# Mutational analysis of a minibinder modelled against ribosomal protein bL25

Target, large ribosomal subunit protein bL25 from Aeribacillus: MTAVIHAKERKSFTNSSRRKARKQGQIPAVIYGKKQENKAILVSESELLKILREQGRNAMLNIQLDGENHQALLYELQHDPMKNTIIHADFYVVDMDDEVDIEVPIVLIGEAKGVREGGVLQQTTHEVEVRAKPAHIPSAIEVDVTNLEIDDTIHVQDIQTDGQFKILDEPETVVATILPPENEDLDTADEQKSEEKEDGAVEE

Starting design, a 71-residue minibinder: SEYTELDRKIYELSYIIIDKILNGEVPTRKMRPLRRKLGSLKYEADYVDTEEEAKEVIKSLDELLEEVRAQ

The two are predicted to dock like this:
């Protein structure tokens, strides 16, 4: 379901016009895209906040501007955490028939067999780059880890998709692994030995 | 005015960054630091009160544009 935001073209770029718009519950934004000339717009802060609460940051939006509807992604958002207000938003107008590249979070689901046996689940990749038509961008990629045992690793190539999007990350990229129980790792984690003492293990 | 130029540069730079990502030129995660720098400059621009302050943010936007184009 595509959420709707009402927008108005912003005709003035003075500091007083920005303050006036905020007093009226509006925030400055931009709308742009391959077929959309850059325009400064004003959007309702309350409508945008509602969408963020309900659909998250990867929301597809219908922006009503000057009697036209624009299908857009909420691409960027700036907010002031001290005031809990939105400073600025970026909307990218997409063609629903064209593919786009965007990061999508990976969410691990299920409880791994290895974790039940005392192992530790380590997730090394939290987002992957996805190519898809805008309507097919998932809000998250769910990866079932139920059958993973200690020392098992899941890679990007192991992620099953329904064919509506393509993961662009390298197939060999590690998503998650089940590490052996911590007590057995103390002698290696004291930097250790069974592997290399490495010394200053490199981390990502 | 410097205010108009400030807003125009923000829009232009936002477009350039997004176009590079969506056309597959640069991975989304590699552009993240530059997008965060632009976000900080949008925050500063929102609190600009004088043309001299606007000019300073414009200078920072020009520097960021060079970083973006180096990608």
């Amino acid at each position: 379901m595509t959420a709707v935001i009402h927008a108005k073209e912003r005709k003035s770029f003075t500091n007083s016009s920005r303050r006036k718009a905020r007093k009226q519950g509006q925030i400055p934004a931009v709308i742009y895209g391959k077929k959309q000339e850059n325009k400064a717009i004003l959007v309702s802060e309350s409508e945008l906040l509602k969408i963020l609460r309900e659909q998250g940051r990867n929301a597809m939006l219908n922006i009503q501007l000057d009697g036209e509807n624009h299908q857009a992604l909420l691409y960027e958002l700036q907010h002031d955490p001290m005031k809990n207000t939105i400073i600025h938003a970026d909307f990218y107008v997409v063609d629903m028939d064209d593919e786009v590249d965007i990061e999508v979070p990976i969410v691990l689901i299920g409880e791994a067999k290895g974790v039940r046996e005392g192992g530790v689940l380590q997730q090394t990749t939290h987002e992957v780059e996805v190519r898809a038509k805008p309507a097919h961008i998932p809000s998250a990629i769910e990866v079932d880890v139920t059958n993973l045992e200690i020392d098992d690793t899941i890679h990007v190539q192991d992620i099953q998709t329904d064919g509506q999007f393509k993961i662009l990350d390298e197939p060999e990229t590690v998503v998650a692994t089940i590490l052996p129980p911590e007590n057995e790792d103390l002698d290696t984690a004291d930097e250790q030995k069974s592997e290399e003492k490495e010394d200053g293990a490199v981390e990502e | 005015s410097e205010y108009t130029e400030l807003d125009r540069k923000i829009y232009e730079l936002s477009y350039i960054i997004i176009d590079k990502i969506l056309n597959g030129e640069v991975p989304t995660r590699k552009m993240r630091p530059l997008r965060r720098k632009l976000g900080s400059l949008k925050y500063e621009a929102d609190y600009v009160d004088t043309e001299e302050e606007a000019k300073e943010v414009i200078k920072s936007l020009d520097e960021l544009l060079e970083e973006v184009r180096a990608q």

The site lay largely on the target's strands. In the starting model, binder helix 1 ran from the target's Arg10 and Phe13 across Val30 to Tyr32, Tyr75 and Tyr92. Helix 2 faced a more polar stretch that included the target's Glu76, Asp90, Glu103 and Asp169, and ended beside its Arg18 and Arg22.

All structures were models, and every statement about binding came from a computed assessment of the interface, not from a measurement. Each mutant was built from and compared with the parent, the best design at that point. Mutations always refer to binder residues.

## 1. Pro27Ser + Lys42Arg

This pair improved predicted binding and became the parent. Loop residue 27 went from grazing target Glu129 to making no stable contact. In helix 2, Lys42 had lain against target Gln78 and His88 and formed a salt bridge with Asp90. Arg42 lacked that bridge but hydrogen-bonded to Gln78 and rested on Ile87 and His88. Its broad guanidinium group may have suited this mixed surface, although neither mutation was tested alone.

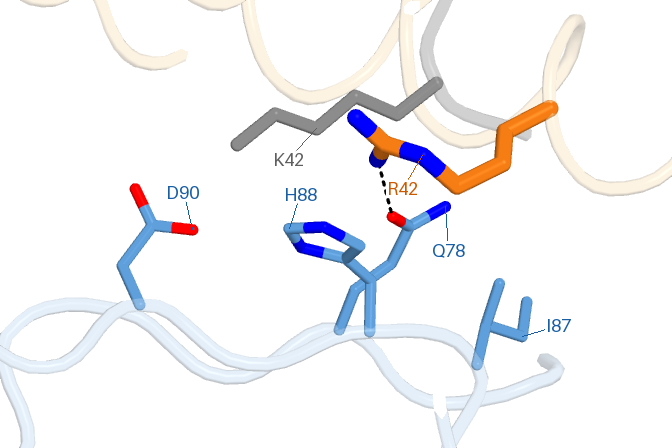
Lys42Arg near target Gln78, Ile87, His88 and Asp90, with the old side chain gray, the new one orange and target residues blue. Each close-up shows one of several predicted models, with close polar atoms joined by dashes; a bond that most other predictions lack is treated as absent in the text.

## 2. Asp46Tyr

Predicted binding improved with Asp46Tyr, which was carried forward. Late in helix 2, the aspartate had formed salt bridges with target Arg18 and Arg22. Tyrosine gave these up and lay against Arg22, Thr85 and Ile87, so its greater reach may have outweighed the lost charge. The pose also shifted, altering contacts along both helices, and the gain need not have been local.

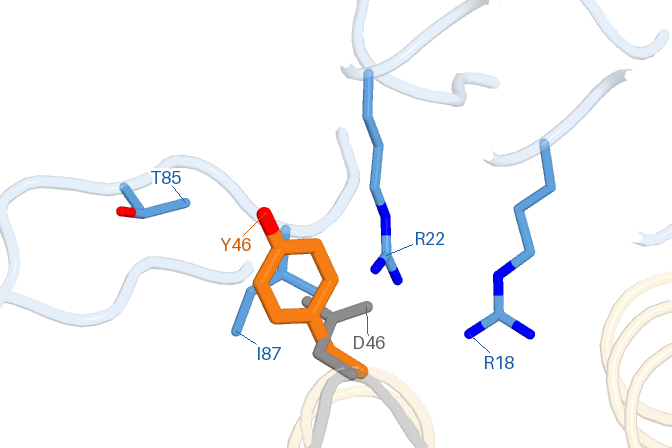
Asp46Tyr near target Arg18, Arg22, Thr85 and Ile87, with the old binder laid onto the new pose.

## 3. Arg29Lys + Arg32Asn

These two helix 2 mutations reduced predicted binding and were dropped. Lys29 preserved the salt bridge to target Asp169 but not the hydrogen bond to the Leu168 backbone. Binder Arg32 had paired with target Glu103, Glu129 and Asp169, whereas asparagine only brushed Glu103. Removing a positive charge from this acidic patch was a plausible cause, though the two effects were not separated.

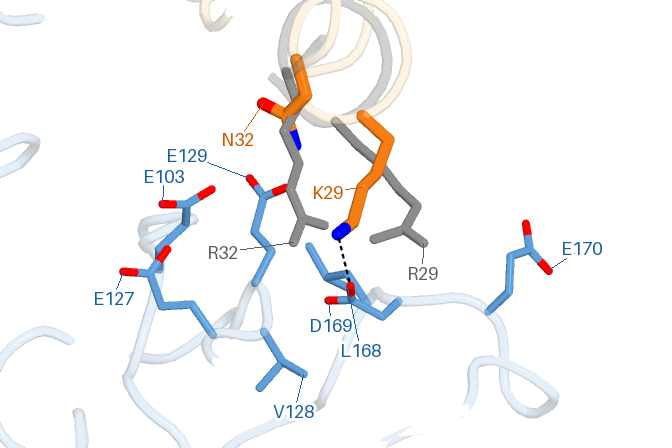
Arg29Lys + Arg32Asn near target Glu103, Glu129, Leu168 and Asp169.

## 4. Ile18Leu + Leu22Phe

The mutant carrying Ile18Leu + Leu22Phe showed improved predicted binding and replaced the parent. In helix 1, Ile18 had contacted target Val30 and Tyr32, while Leu18 contacted Tyr32, Tyr75 and Asp90. Leu22 had rested on target Gly33 and Tyr92, while Phe22 met Tyr32, Tyr75 and Tyr92. Together, the new side chains appeared to fill this tyrosine cluster more completely.

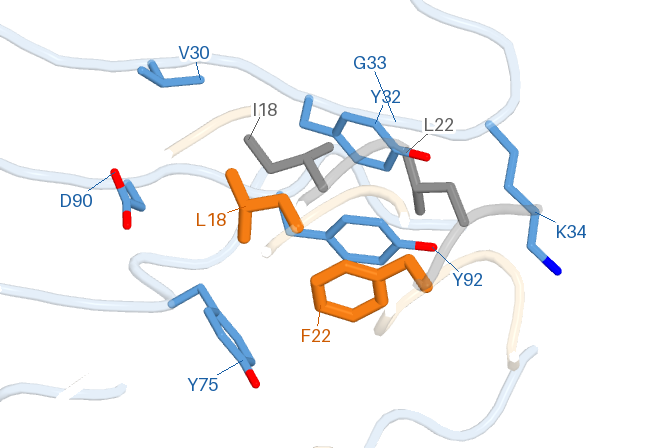
Ile18Leu + Leu22Phe near target Val30, Tyr32, Tyr75, Asp90 and Tyr92.

## 5. Ile10Leu + Phe22Leu

Predicted binding was greatly reduced by this combination, and the parent was retained. Helix 1 residue 10 lost only a marginal contact with target His88. Leu22 still reached target Tyr32 and Tyr92 but no longer Tyr75, and the salt bridges from binder Arg35 to target Glu103 and binder Arg42 to target Asp90 disappeared. Loss of the ring was a likely contributor, but an effect of Leu10 could not be excluded.

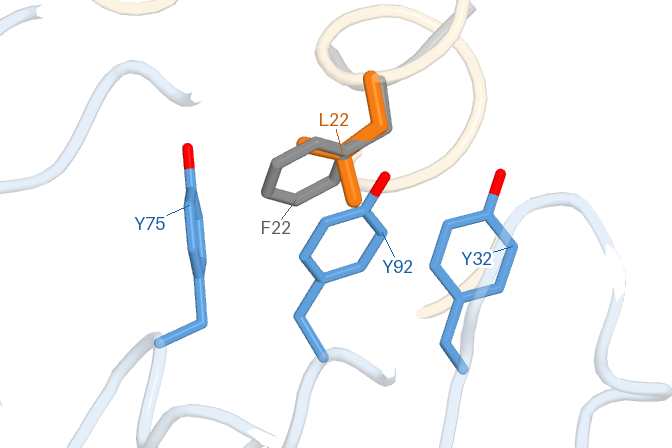
Phe22Leu near target Tyr32, Tyr75 and Tyr92.

## 6. Phe22Tyr

Phe22Tyr sharply reduced predicted binding and was not kept. The tyrosine stayed against target Tyr75 and Tyr92, added contacts with Val100 and Asp101, and hydrogen-bonded to the Asp101 backbone, but it left Tyr32. Accommodating the hydroxyl may have drawn the ring out of the cluster, a cost that the new hydrogen bond did not appear to repay.

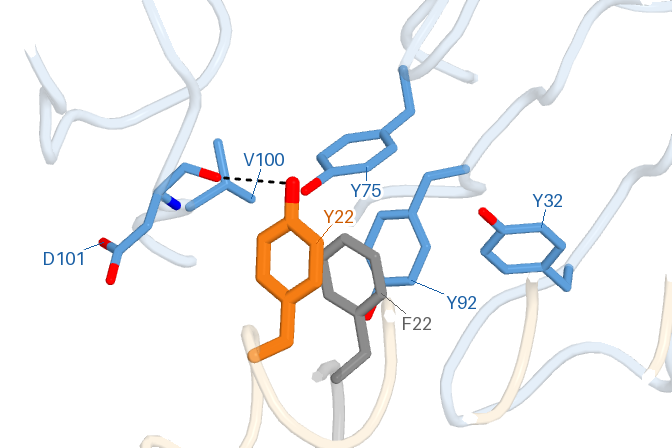
Phe22Tyr near target Tyr32, Tyr75, Tyr92, Val100 and Asp101.

## 7. Arg42Ser

A large reduction in predicted binding followed Arg42Ser, so arginine stayed. In the parent, Arg42 hydrogen-bonded to target Gln78, lay against His88 and by now also formed a salt bridge with Asp90. Serine made only glancing contact with Gln78 and Ile87. It was probably too short to span the gap between helix 2 and the target's strands.

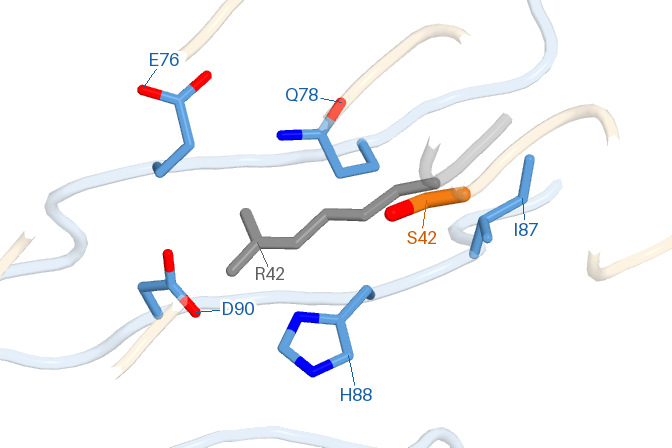
Arg42Ser near target Gln78, Ile87, His88 and Asp90.

## 8. Arg29Glu

Reversing the charge at position 29 reduced predicted binding, and the mutation was discarded. Arg29 had formed a salt bridge with target Asp169 and a hydrogen bond, through its backbone, with Glu129. Glutamate kept neither and hardly reached Glu129, consistent with a carboxylate being unwelcome among acidic target residues.

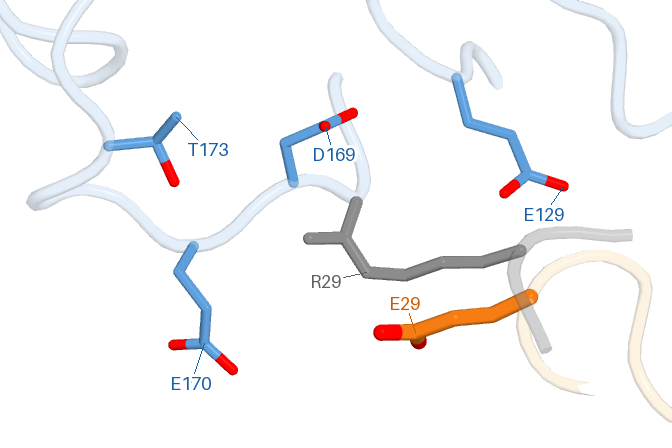
Arg29Glu near target Glu129, Asp169, Glu170 and Thr173.

## 9. Asp19Gln + Arg42Glu

For Asp19Gln + Arg42Glu, predicted binding was strongly reduced and the parent stood. In helix 1, Gln19 remained against target Tyr32 but lost the hydrogen bond that aspartate had made to it. Glu42 hydrogen-bonded to target His88 but gave up Gln78 and Asp90. The serine result pointed to the loss of Arg42 as a likely cause, leaving the share of Gln19 unknown.

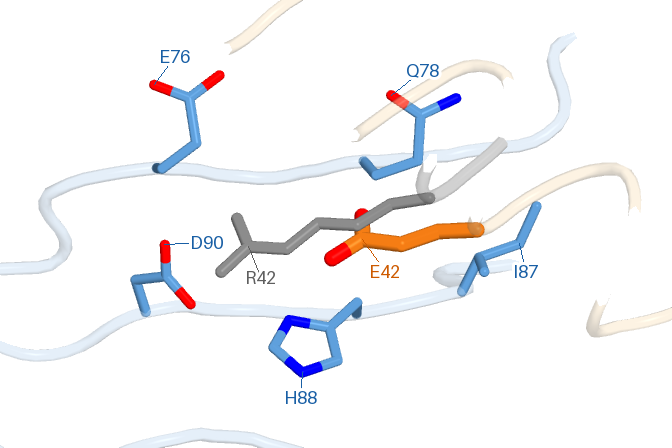
Arg42Glu near target Gln78, Ile87, His88 and Asp90.

## 10. Tyr46Glu

Tyr46Glu left predicted binding essentially unchanged and was not adopted. Glutamate lost the contact with target Thr85 but kept those with Arg22 and Ile87, and it formed salt bridges with Arg18 and Arg22. An aromatic ring therefore seemed unnecessary. Both tyrosine and glutamate reached Ile87, which the shorter aspartate had not done in mutant 1, suggesting that length mattered here.

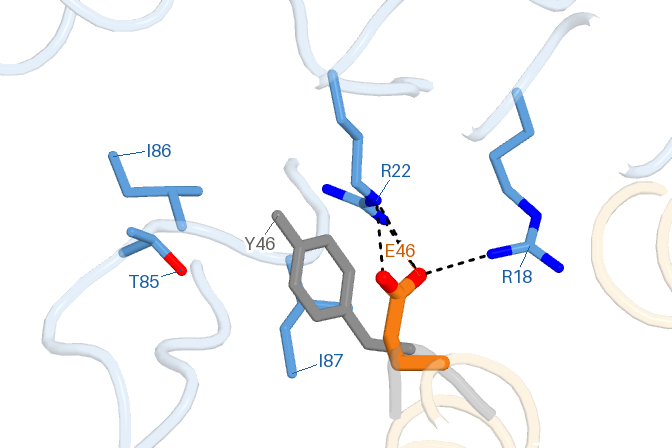
Tyr46Glu near target Arg18, Arg22, Thr85 and Ile87.

## 11. Phe22Pro

Proline at position 22 greatly reduced predicted binding and was rejected. It contacted target Tyr75 and Tyr92 and made a backbone hydrogen bond with Asp101, but lost Tyr32. Binder Tyr15 and Asp19 also lost interactions with target Tyr32, and binder Thr28 lost its hydrogen bond to Tyr75. Besides removing the aromatic ring, proline may have distorted the end of helix 1.

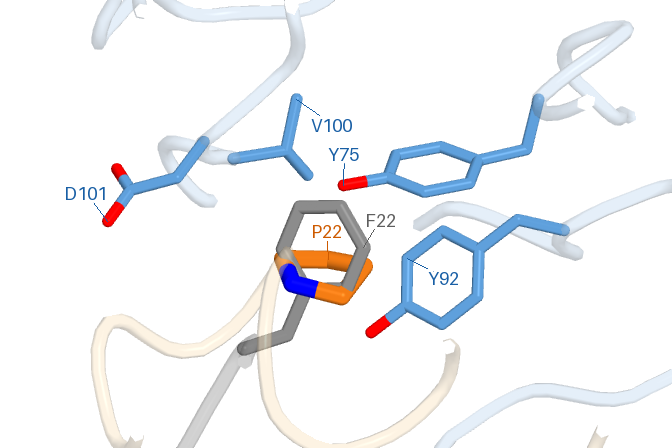
Phe22Pro near target Tyr75, Tyr92, Val100 and Asp101, with the old binder laid onto the new pose.

## 12. Asp7Leu + Tyr11Met

Predicted binding was markedly reduced with these helix 1 mutations, and neither was kept. Leu7 still touched target Phe13 but could not reproduce the aspartate's salt bridges to Arg10 and Arg18. Met11 contacted target Val30, Asn38 and Ala40, but lacked the tyrosine's hydrogen bond to Asn38 and its contacts with Phe13 and Lys39. Either loss could have mattered, since both mutations replaced polar anchors with nonpolar side chains.

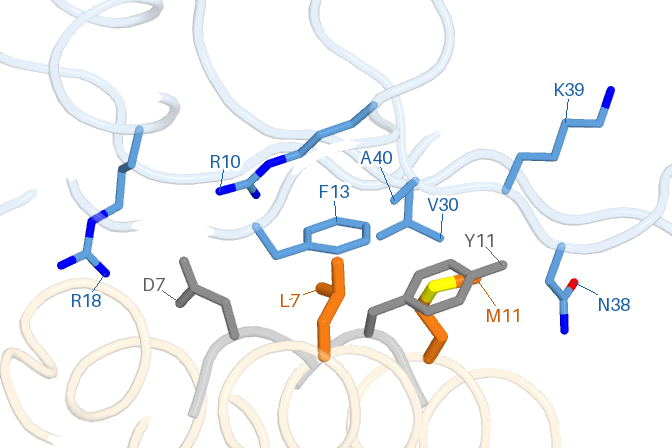
Asp7Leu + Tyr11Met near target Arg10, Phe13, Arg18, Val30, Asn38 and Ala40.

## 13. Arg35Glu

With Arg35Glu, predicted binding was reduced and the parent remained in place. From the middle of helix 2, the arginine had lain against target Tyr75 and formed salt bridges with Glu76 and Glu103. Glutamate lost these interactions and placed a negative charge close to Glu76, probably exchanging attraction for repulsion. Binder Arg42 also lost its bridge to target Asp90.

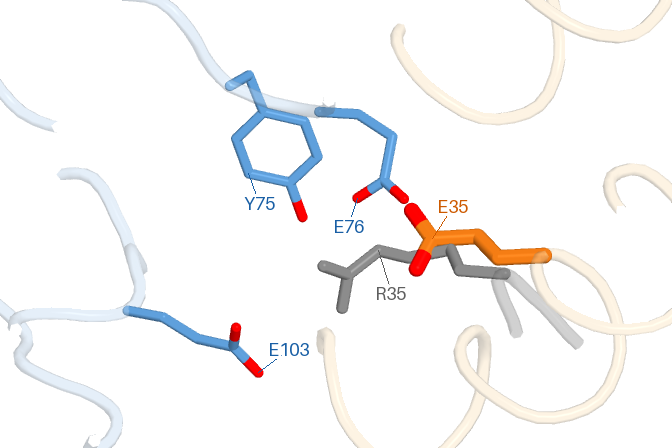
Arg35Glu near target Tyr75, Glu76 and Glu103.

## 14. Thr4Tyr

Thr4Tyr, near the start of helix 1, reduced predicted binding and was set aside. Both threonine and tyrosine rested on target Phe13, and the larger side chain found no additional partner. The contacts did not explain the reduction.

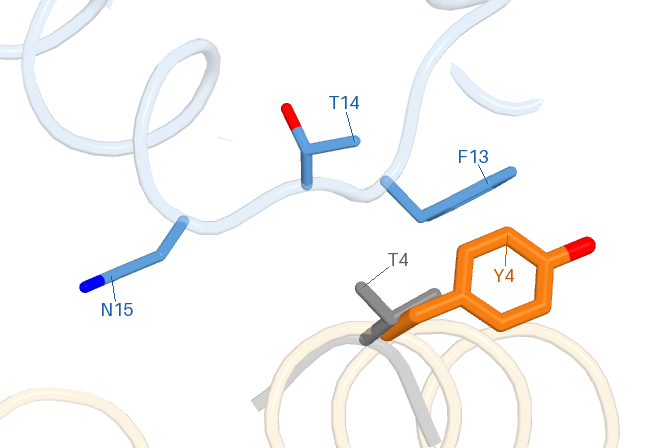
Thr4Tyr near target Phe13, Thr14 and Asn15.

## 15. Ser14Thr

Ser14Thr improved predicted binding and gave a new parent. In the middle of helix 1, serine had only skimmed target Val30 and His88, whereas threonine sat against Val30. The added methyl group probably filled a small gap beside this nonpolar residue. The gain came despite binder Leu18 losing contact with target Asp90.

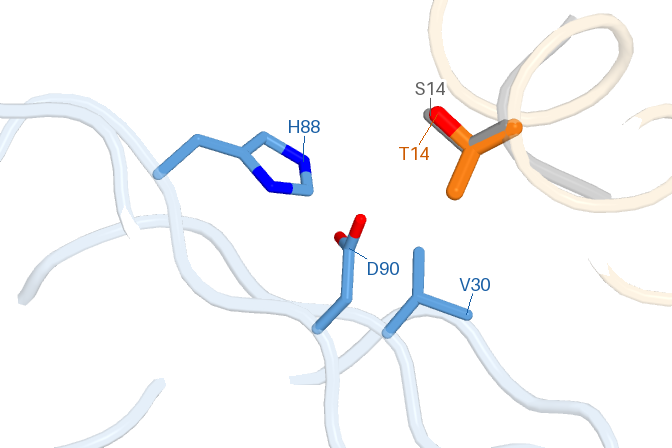
Ser14Thr near target Val30, His88 and Asp90.

## 16. Phe22Tyr + Tyr47Ile

This double mutant had much reduced predicted binding and was not taken further. Tyr22 contacted target Lys34 and Tyr92, leaving both Tyr32 and Tyr75. At the end of helix 2, Tyr47 had hydrogen-bonded to target Asp80 and lain against Lys83 and Ile87, while isoleucine made no lasting contact. Because Phe22Tyr alone had already caused a large reduction, the cost of Tyr47Ile remained uncertain.

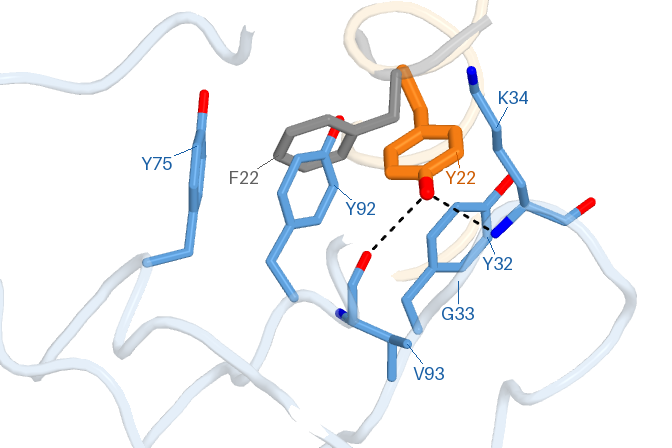
Phe22Tyr near target Tyr32, Lys34, Tyr75 and Tyr92.

## 17. Tyr43Phe

Predicted binding was about the same with Tyr43Phe, and tyrosine was retained. This helix 2 residue stayed against target Asp80 but lost its hydrogen bond to that residue and its contact with Ile87. The hydroxyl thus seemed dispensable, perhaps because a hydrogen bond to an exposed carboxylate gains little over bonding to water.

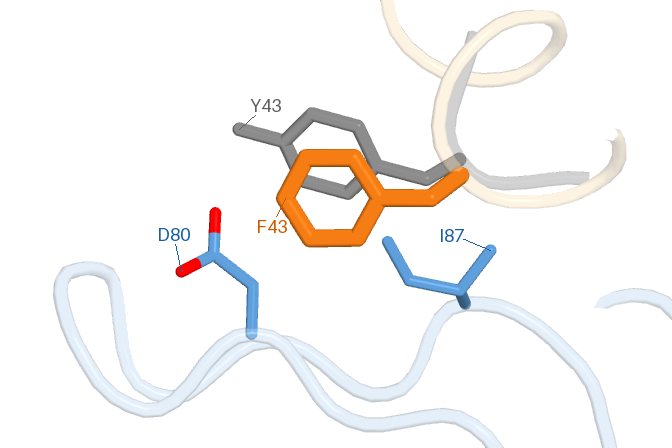
Tyr43Phe near target Asp80 and Ile87.

## 18. Tyr3Gly + Thr14Ser

Together, Tyr3Gly + Thr14Ser greatly reduced predicted binding, and both were discarded. Tyr3 had rested on target Asn15, which glycine scarcely reached. Ser14 gave up the close fit against target Val30, reversing the mutation that had helped in mutant 15. The size of the reduction suggested a further cost from Gly3, which removed a side chain and may have loosened the start of helix 1.

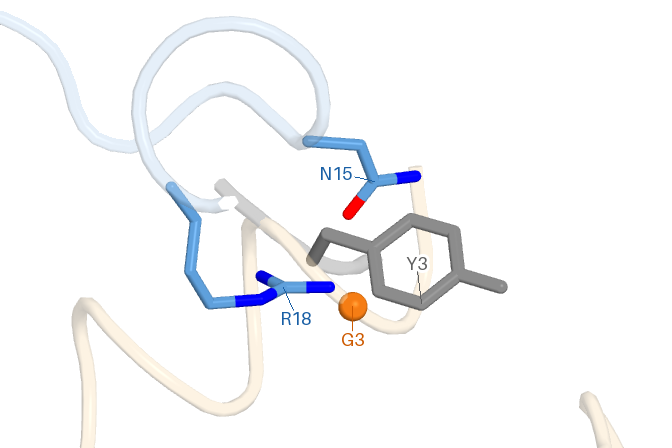
Tyr3Gly near target Asn15 and Arg18.

## Final design and requirements of the site

The best design overall was mutant 15: SEYTELDRKIYELTYIILDKIFNGEVSTRKMRPLRRKLGSLRYEAYYVDTEEEAKEVIKSLDELLEEVRAQ

It carried Ser14Thr + Ile18Leu + Leu22Phe + Pro27Ser + Lys42Arg + Asp46Tyr. Its predicted binding was greatly improved over the starting design, and its interface was modelled with confidence.

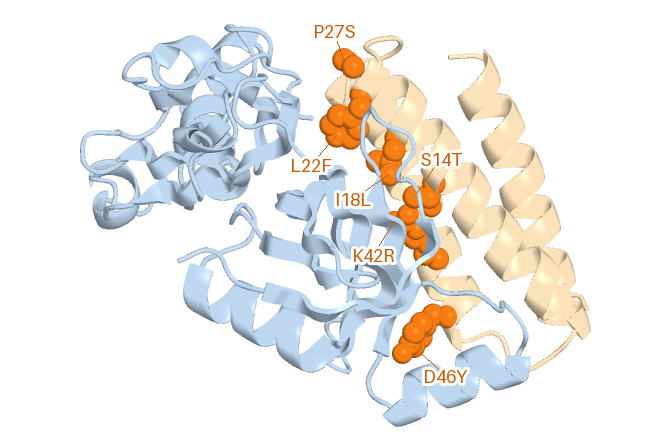
The final complex, with the target pale blue, the binder pale orange and side chains that differ from the start shown as orange spheres.

On helix 1, the predictions favored phenylalanine at position 22, alongside Leu18, against the target's Tyr32, Tyr75 and Tyr92. No other residue tried at 22 contacted the whole cluster. They also favored threonine at 14 against target Val30 and threonine over tyrosine at 4. Binder Asp7, facing target Arg10 and Arg18, and Tyr11, facing Val30 and Asn38, were supported only as a pair.

On helix 2, the predictions favored long, positively charged side chains: arginine at 29 and 35, and probably 32, toward the target's acidic residues, and arginine at 42 across target Gln78, His88 and Asp90. Position 46 accepted tyrosine or glutamate reaching target Arg22 and Ile87, and position 43 accepted tyrosine or phenylalanine. The changes to avoid, according to the predictions, were negative charge at 29, 35 and probably 42, a short side chain at 42, and tyrosine, proline or probably leucine at 22.